The target is a TOBE-like domain-containing protein from Aliarcobacter butzleri.

Target sequence: MIRPHELEIISVNDKEAILQAKVKYIQLAGSFVKIDLSHLNDETKTLMVEISHSEFKEKNIQKGNIVGIRPRTLRTFEDGAGI

Starting nanobody, numbered sequentially along its chain: QVQLQESGGGLVQAGGSLRLTCALSERNSDIYTMGWFRQPPGKEREFVASLFLDTGITHYTDSVKGRFTISRDNAENTLYLQMNSLKTEDTAVYYCAAVGFSPPRRSSADFYWGQGTQVTVSS

In silico complex, binder last:
Amino acid sequence: MIRPHELEIISVNDKEAILQAKVKYIQLAGSFVKIDLSHLNDETKTLMVEISHSEFKEKNIQKGNIVGIRPRTLRTFEDGAGI
Amino acid sequence: QVQLQESGGGLVQAGGSLRLTCALSERNSDIYTMGWFRQPPGKEREFVASLFLDTGITHYTDSVKGRFTISRDNAENTLYLQMNSLKTEDTAVYYCAAVGFSPPRRSSADFYWGQGTQVTVSS
């Protein structure tokens, strides 16, 4: 089982998108942005991804977007430099 | 409880072929995607290939496209990676991965990794 903060949201068209999902709700929590998503073909199958506020601003994620998801272990620490 | 076990790695000369195998312990999880990742020496784990189980659609990283083929045998609950025309830069630990949802934990993804199998390509 992977935790919500161990997942990354990427473009649905990215070859590394191993799961495709639709953004249902976005919650601006103090430490993180919590993003609730559903499977494209079954809205009863949901997941939550947690990202940083800087990552959220960078990726311009909005309710209704179709996004790709991959594990964060594919990234280096330098990727978090932008806002 | 999905468990992944890779096999088929080894030492091979450049230009050679290997077939990696990933056995799943159970088929009754809501697994949507399976894939292969690799970790070259001194580098981060990187994407190699994926297979969407419901559509059969596959994706490959550019460096392996045309040389590697991902496939599945539903009868044996097994994922394969056929690696042809191997290059020294393909040297890495190869990991099998699966992603799905398991009731009642619909609020989180179930992402599973294997233990890895070493592939070494010599010139």

All structures and binding outcomes here are computed predictions, not measurements.

What would you expect from applying Asp30Ser/Phe101Val to the starting binder, the first parent? Expect weaker binding, likely. In the parent, Asp30 in CDR1 forms a salt bridge with target Lys45, while Phe101 in CDR3 packs against target Leu19, His39, Lys45, Thr46 and Leu47. The variant gives up both the charge and the ring and cannot be placed reliably, so either loss could be responsible.

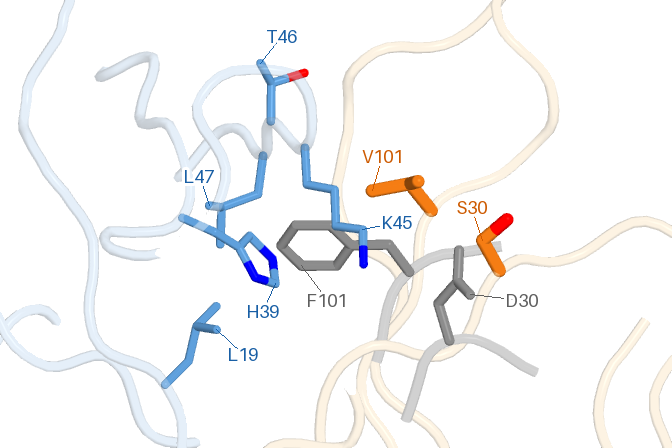
Asp30Ser/Phe101Val near target Leu19, His39 and Lys45, with old side chains gray, new ones orange and target residues blue. Each close-up shows one of several predicted models, with close polar atoms joined by dashes; the discussion ignores those that don't recur across predictions.

With Phe52Trp, is binding tightened or loosened? Loosened, by the look of the prediction. Phe52 in CDR2 rests on target Ile18 and Gln20. No dependable pose emerges with tryptophan, whose larger ring may not fit.

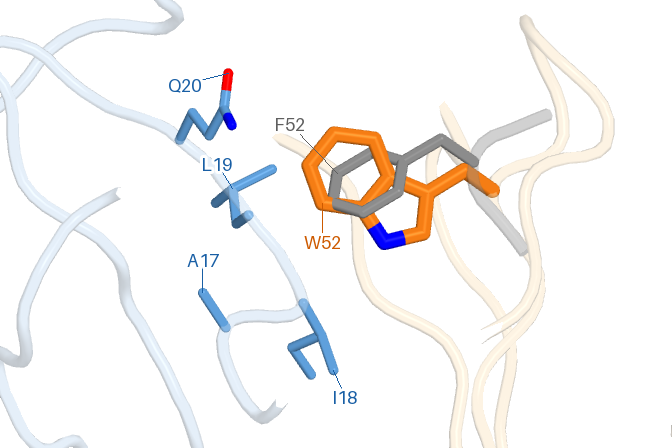
Phe52Trp beside target Ala17, Ile18, Leu19 and Gln20.

Is the Thr33Tyr/Phe52Asn/Arg106Gln variant predicted to be the better binder? No, predicted worse. Thr33 in CDR1 packs on target Ile18 and hydrogen-bonds to its backbone, while the backbone of Arg106 in CDR3 bonds to target Thr46. The variant's placement is uncertain. Crowding from tyrosine and loss of the Phe52 ring are both plausible causes.

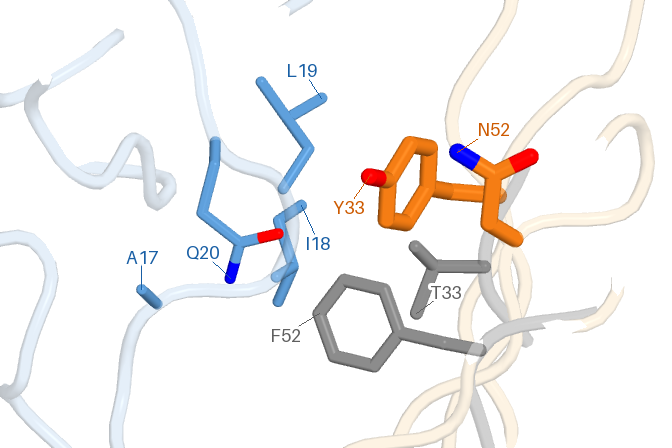
Thr33Tyr/Phe52Asn beside target Ala17, Ile18, Leu19 and Gln20.

What would you expect from Val99Trp/Arg105Trp/Ser107Met, all in CDR3? Expect weaker binding. Val99 touches target Ile18 and Leu19, Arg105 has no consistent partner, and Ser107 pairs backbones with target Met48. Three large hydrophobic replacements may overload the loop, though no clear pose confirms this.

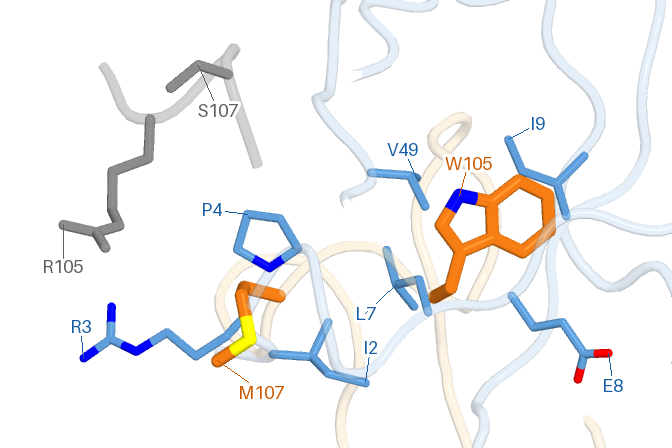
Arg105Trp/Ser107Met overlaid on the parent's pose, with target Ile2, Arg3, Pro4 and Leu7 among the residues drawn.

With Arg106Thr/Asp110Ala, is binding tightened or loosened? Tightened, the prediction suggests, and this variant becomes the parent. Position 106 loses its hydrogen bond to target Thr46, and position 110, also in CDR3, still only grazes target Met1. Any benefit seems indirect: binder Ala109 now pairs backbones with target Ile2, and Phe52 and Ser102 gain packing, although Tyr32 and Trp113 lose some.

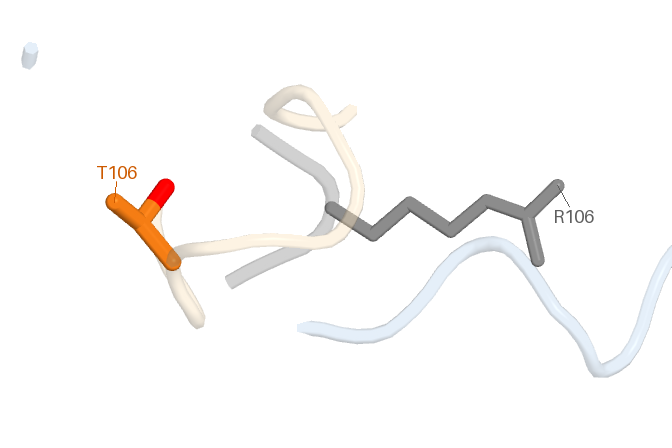
Arg106Thr, with the old binder overlaid on the new pose and no target residue close enough to draw.

Is Ala110Leu predicted to give the better binder? Yes, predicted better, and it is carried forward. Leucine packs against target Met1, which alanine hardly reached, probably a useful hydrophobic pairing. Binder Ser102 loses Met1, while Phe101 adds target Ala21.

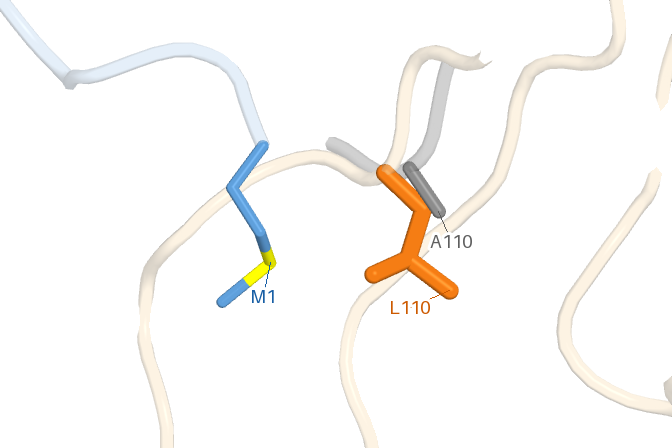
Ala110Leu beside target Met1.

What would you expect from Phe101Tyr/Phe111Leu? Expect much weaker binding. Tyrosine keeps most of Phe101's partners but loses target Ala21 and Ser38. Phe111 in CDR3 spanned target Ile2, Ile18 and Pro71, whereas leucine reaches only Ile2. Packing thins at both positions, so neither mutation can be blamed alone.

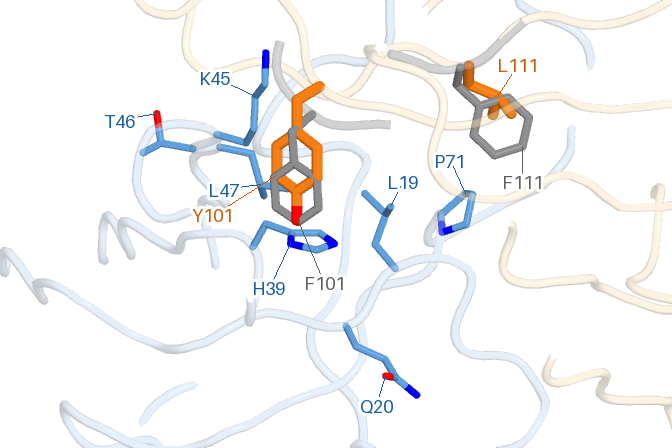
Phe101Tyr/Phe111Leu near target Leu19, His39, Leu47 and Pro71.

With Phe101Tyr/Ser107Lys, is binding tightened or loosened? Loosened, as modelled. Tyr101 hydrogen-bonds to the backbone of target Gln20, and Lys107 keeps its hold on target Met48 while adding a salt bridge to target Asp36. However, Tyr101 loses target Ala21, and binder Arg45 and Trp113 leave target Leu74. The new polar bonds may not repay the lost packing.

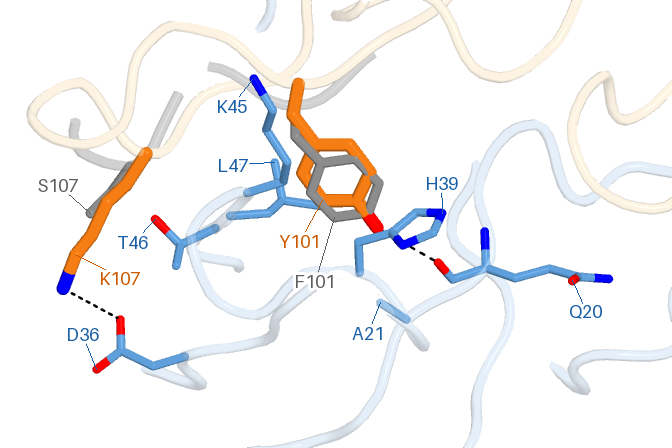
Phe101Tyr/Ser107Lys near target Gln20, Ala21, Asp36 and Leu47.

Is the Leu110Ile/Phe111Met variant predicted to bind better? No, predicted worse. Isoleucine still meets target Met1, while methionine keeps target Ile18 but trades Ile2 and Pro71 for Phe77. Despite some gains elsewhere, binder Phe101 loses target Ala21 and Ser38, suggesting a less snug loop.

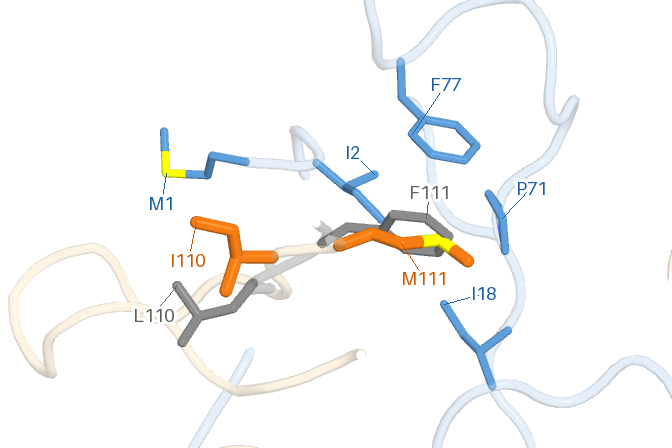
Leu110Ile/Phe111Met among target Met1, Ile2, Ile18, Pro71 and Phe77.

What would you expect from Phe101His alone? Expect far weaker binding. The variant has no trustworthy pose. A smaller, more polar ring probably cannot replace phenylalanine's broad hydrophobic contact with target Leu19, Leu47 and their neighbors.

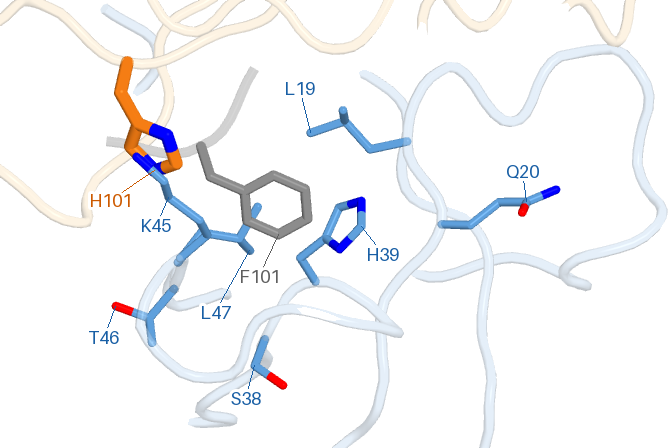
Phe101His overlaid on the parent's pose, near target Leu19, His39 and Leu47.

With Phe101Ser/Ser107Asp, is binding tightened or loosened? Greatly loosened, by prediction, with no convincing placement. Serine removes the ring altogether. Aspartate replaces a serine that lay against target Met48 and might also repel target Asp36.

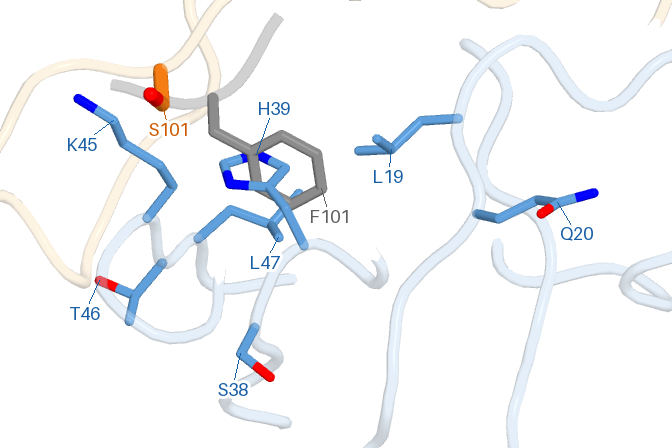
Phe101Ser near target Leu19, His39, Lys45 and Leu47.

Is Thr33Gly/Val99Ile predicted to make the better binder? Yes, predicted better, and it becomes the parent. Glycine surrenders the hydrogen bond to target Ile18, but isoleucine extends valine's contacts to target Leu7, Arg70 and Pro71. The pose shifts, moving binder framework residue Phe37 from target Leu74 onto Ile18, Pro71 and Thr73. Trimming one side chain may let the other settle deeper, though neither mutation was tried alone.

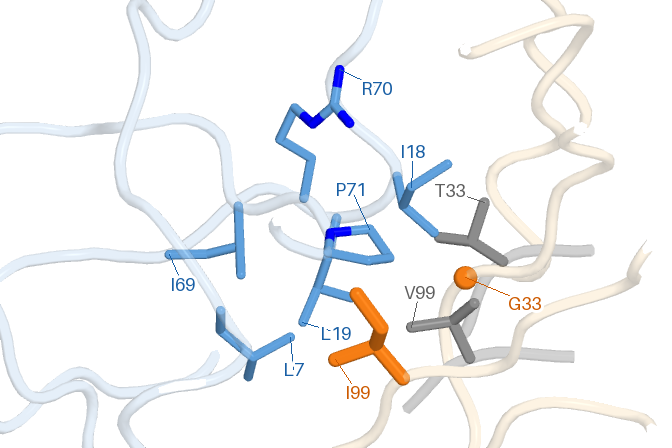
Thr33Gly/Val99Ile among target Leu7, Ile18, Leu19, Ile69, Arg70 and Pro71.

What would you expect from Tyr32Lys/Thr106Pro? Expect roughly unchanged binding, so the parent stays. Tyr32 in CDR1 lies against target His39 and Lys45, and lysine retains only His39. Neither residue at 106 holds the target steadily. New contacts from binder Ile99, Ser107 and Ser108 may offset the loss.

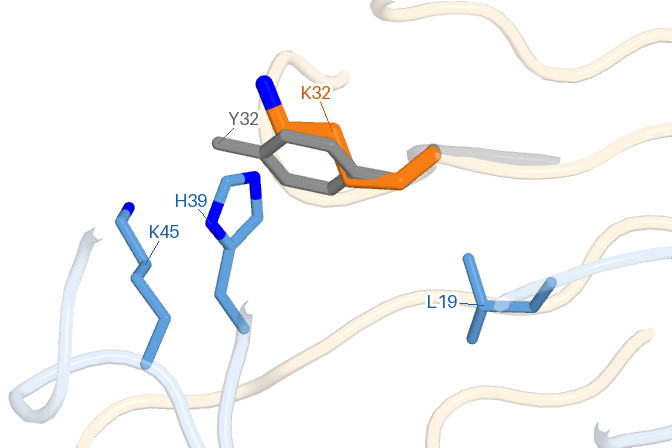
Tyr32Lys near target Leu19, His39 and Lys45.

With Thr106Arg/Leu110Asn/Phe111Leu, is binding tightened or loosened? Tightened, in the model, and all three mutations are kept. The restored Arg106 has no regular partner, but Asn110 packs on target Leu47, which leucine only brushed. Leu111 keeps phenylalanine's contacts with target Glu6, Leu7 and Pro71, so the shifted pose may accommodate a mutation that earlier shed packing. Binder Phe52 also gains target Leu19, and Ile99 gains target Ile69. No single mutation can take the credit.

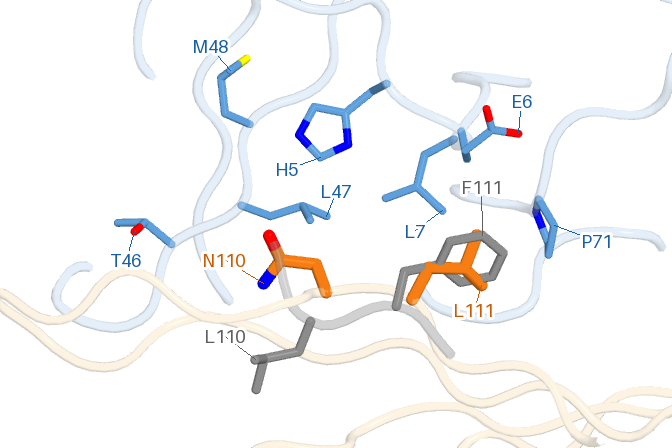
Leu110Asn/Phe111Leu near target Glu6, Leu7, Leu47 and Pro71.

Is the Tyr32Phe/Asn110Asp variant predicted to bind better? No, predicted worse. Both positions keep their partners, so their own contacts do not explain the result. Elsewhere, binder Phe37 and Phe47 lose target Ile18, and binder Pro104 loses target Thr44. Removing the hydroxyl or placing a charge against target Leu47 may disturb the fit.

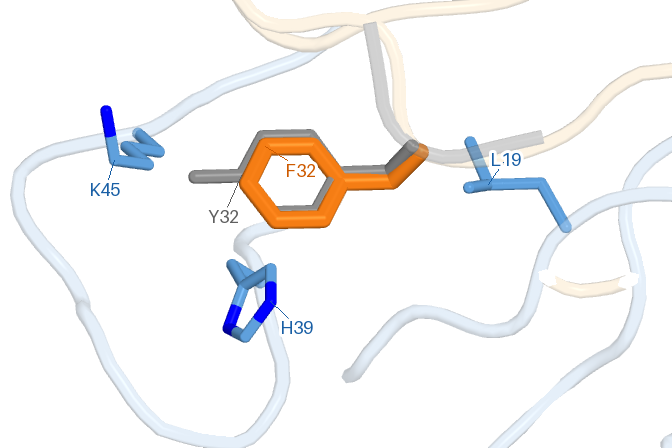
Tyr32Phe near target Leu19, His39 and Lys45.

What would you expect from Gly33Ser/Gly35Trp? Expect much weaker binding. Both CDR1 glycines lightly touch target Ile18, and the variant finds no reliable pose. Tryptophan in particular may take up space that Ile18 needs.

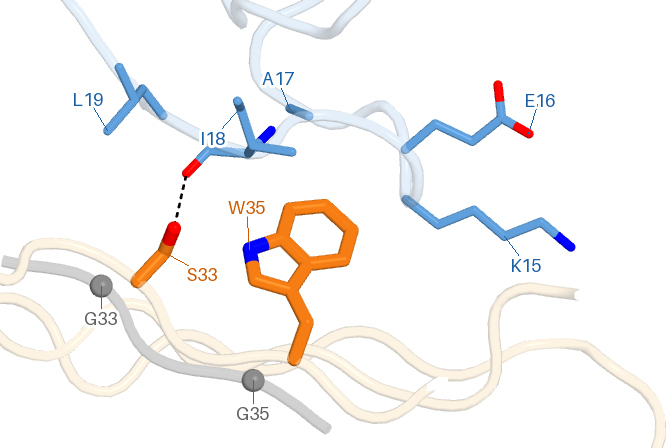
Gly33Ser/Gly35Trp beside target Lys15, Glu16, Ala17, Ile18 and Leu19.

The best design is therefore the Thr106Arg/Leu110Asn/Phe111Leu variant, which differs from the start by Thr33Gly/Val99Ile/Asp110Asn/Phe111Leu. It is predicted to bind far better than the starting nanobody, with a confidently modelled interface.

Final sequence: QVQLQESGGGLVQAGGSLRLTCALSERNSDIYGMGWFRQPPGKEREFVASLFLDTGITHYTDSVKGRFTISRDNAENTLYLQMNSLKTEDTAVYYCAAIGFSPPRRSSANLYWGQGTQVTVSS

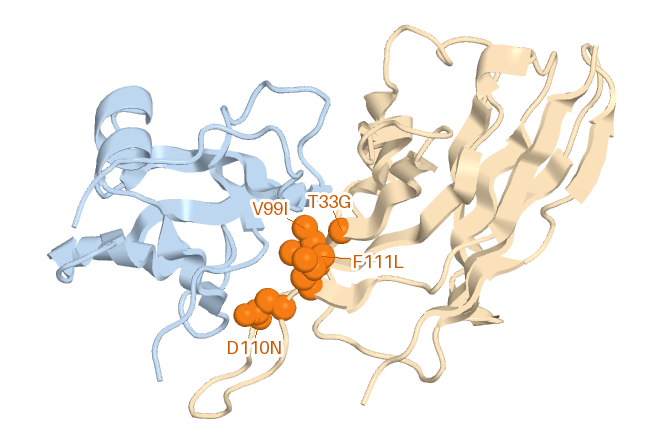
The final complex, with the target pale blue, the binder pale orange and side chains that differ from the start as orange spheres.

The predictions favor close hydrophobic packing around target Ile18 and Leu19, supplied by binder Phe37, Phe47, Phe52 and Ile99, with small residues at binder positions 33 and 35. They favor phenylalanine at binder position 101, against target Leu19, His39 and Leu47, since every variant replacing it fared worse. In the final pose, binder Leu111 covers target Leu7 and Pro71, and uncharged Asn110 meets target Leu47. Binder Asp62 adds a salt bridge to target Lys15, and Ser102 pairs backbones with target Thr46, though neither was varied.

The predictions argue against tryptophan at binder position 52, added bulk around 33 and 35, and trading packing for new polar bonds. Binder positions 110 and 111 appear to depend on the pose, so their side chains are best judged together with their neighbors.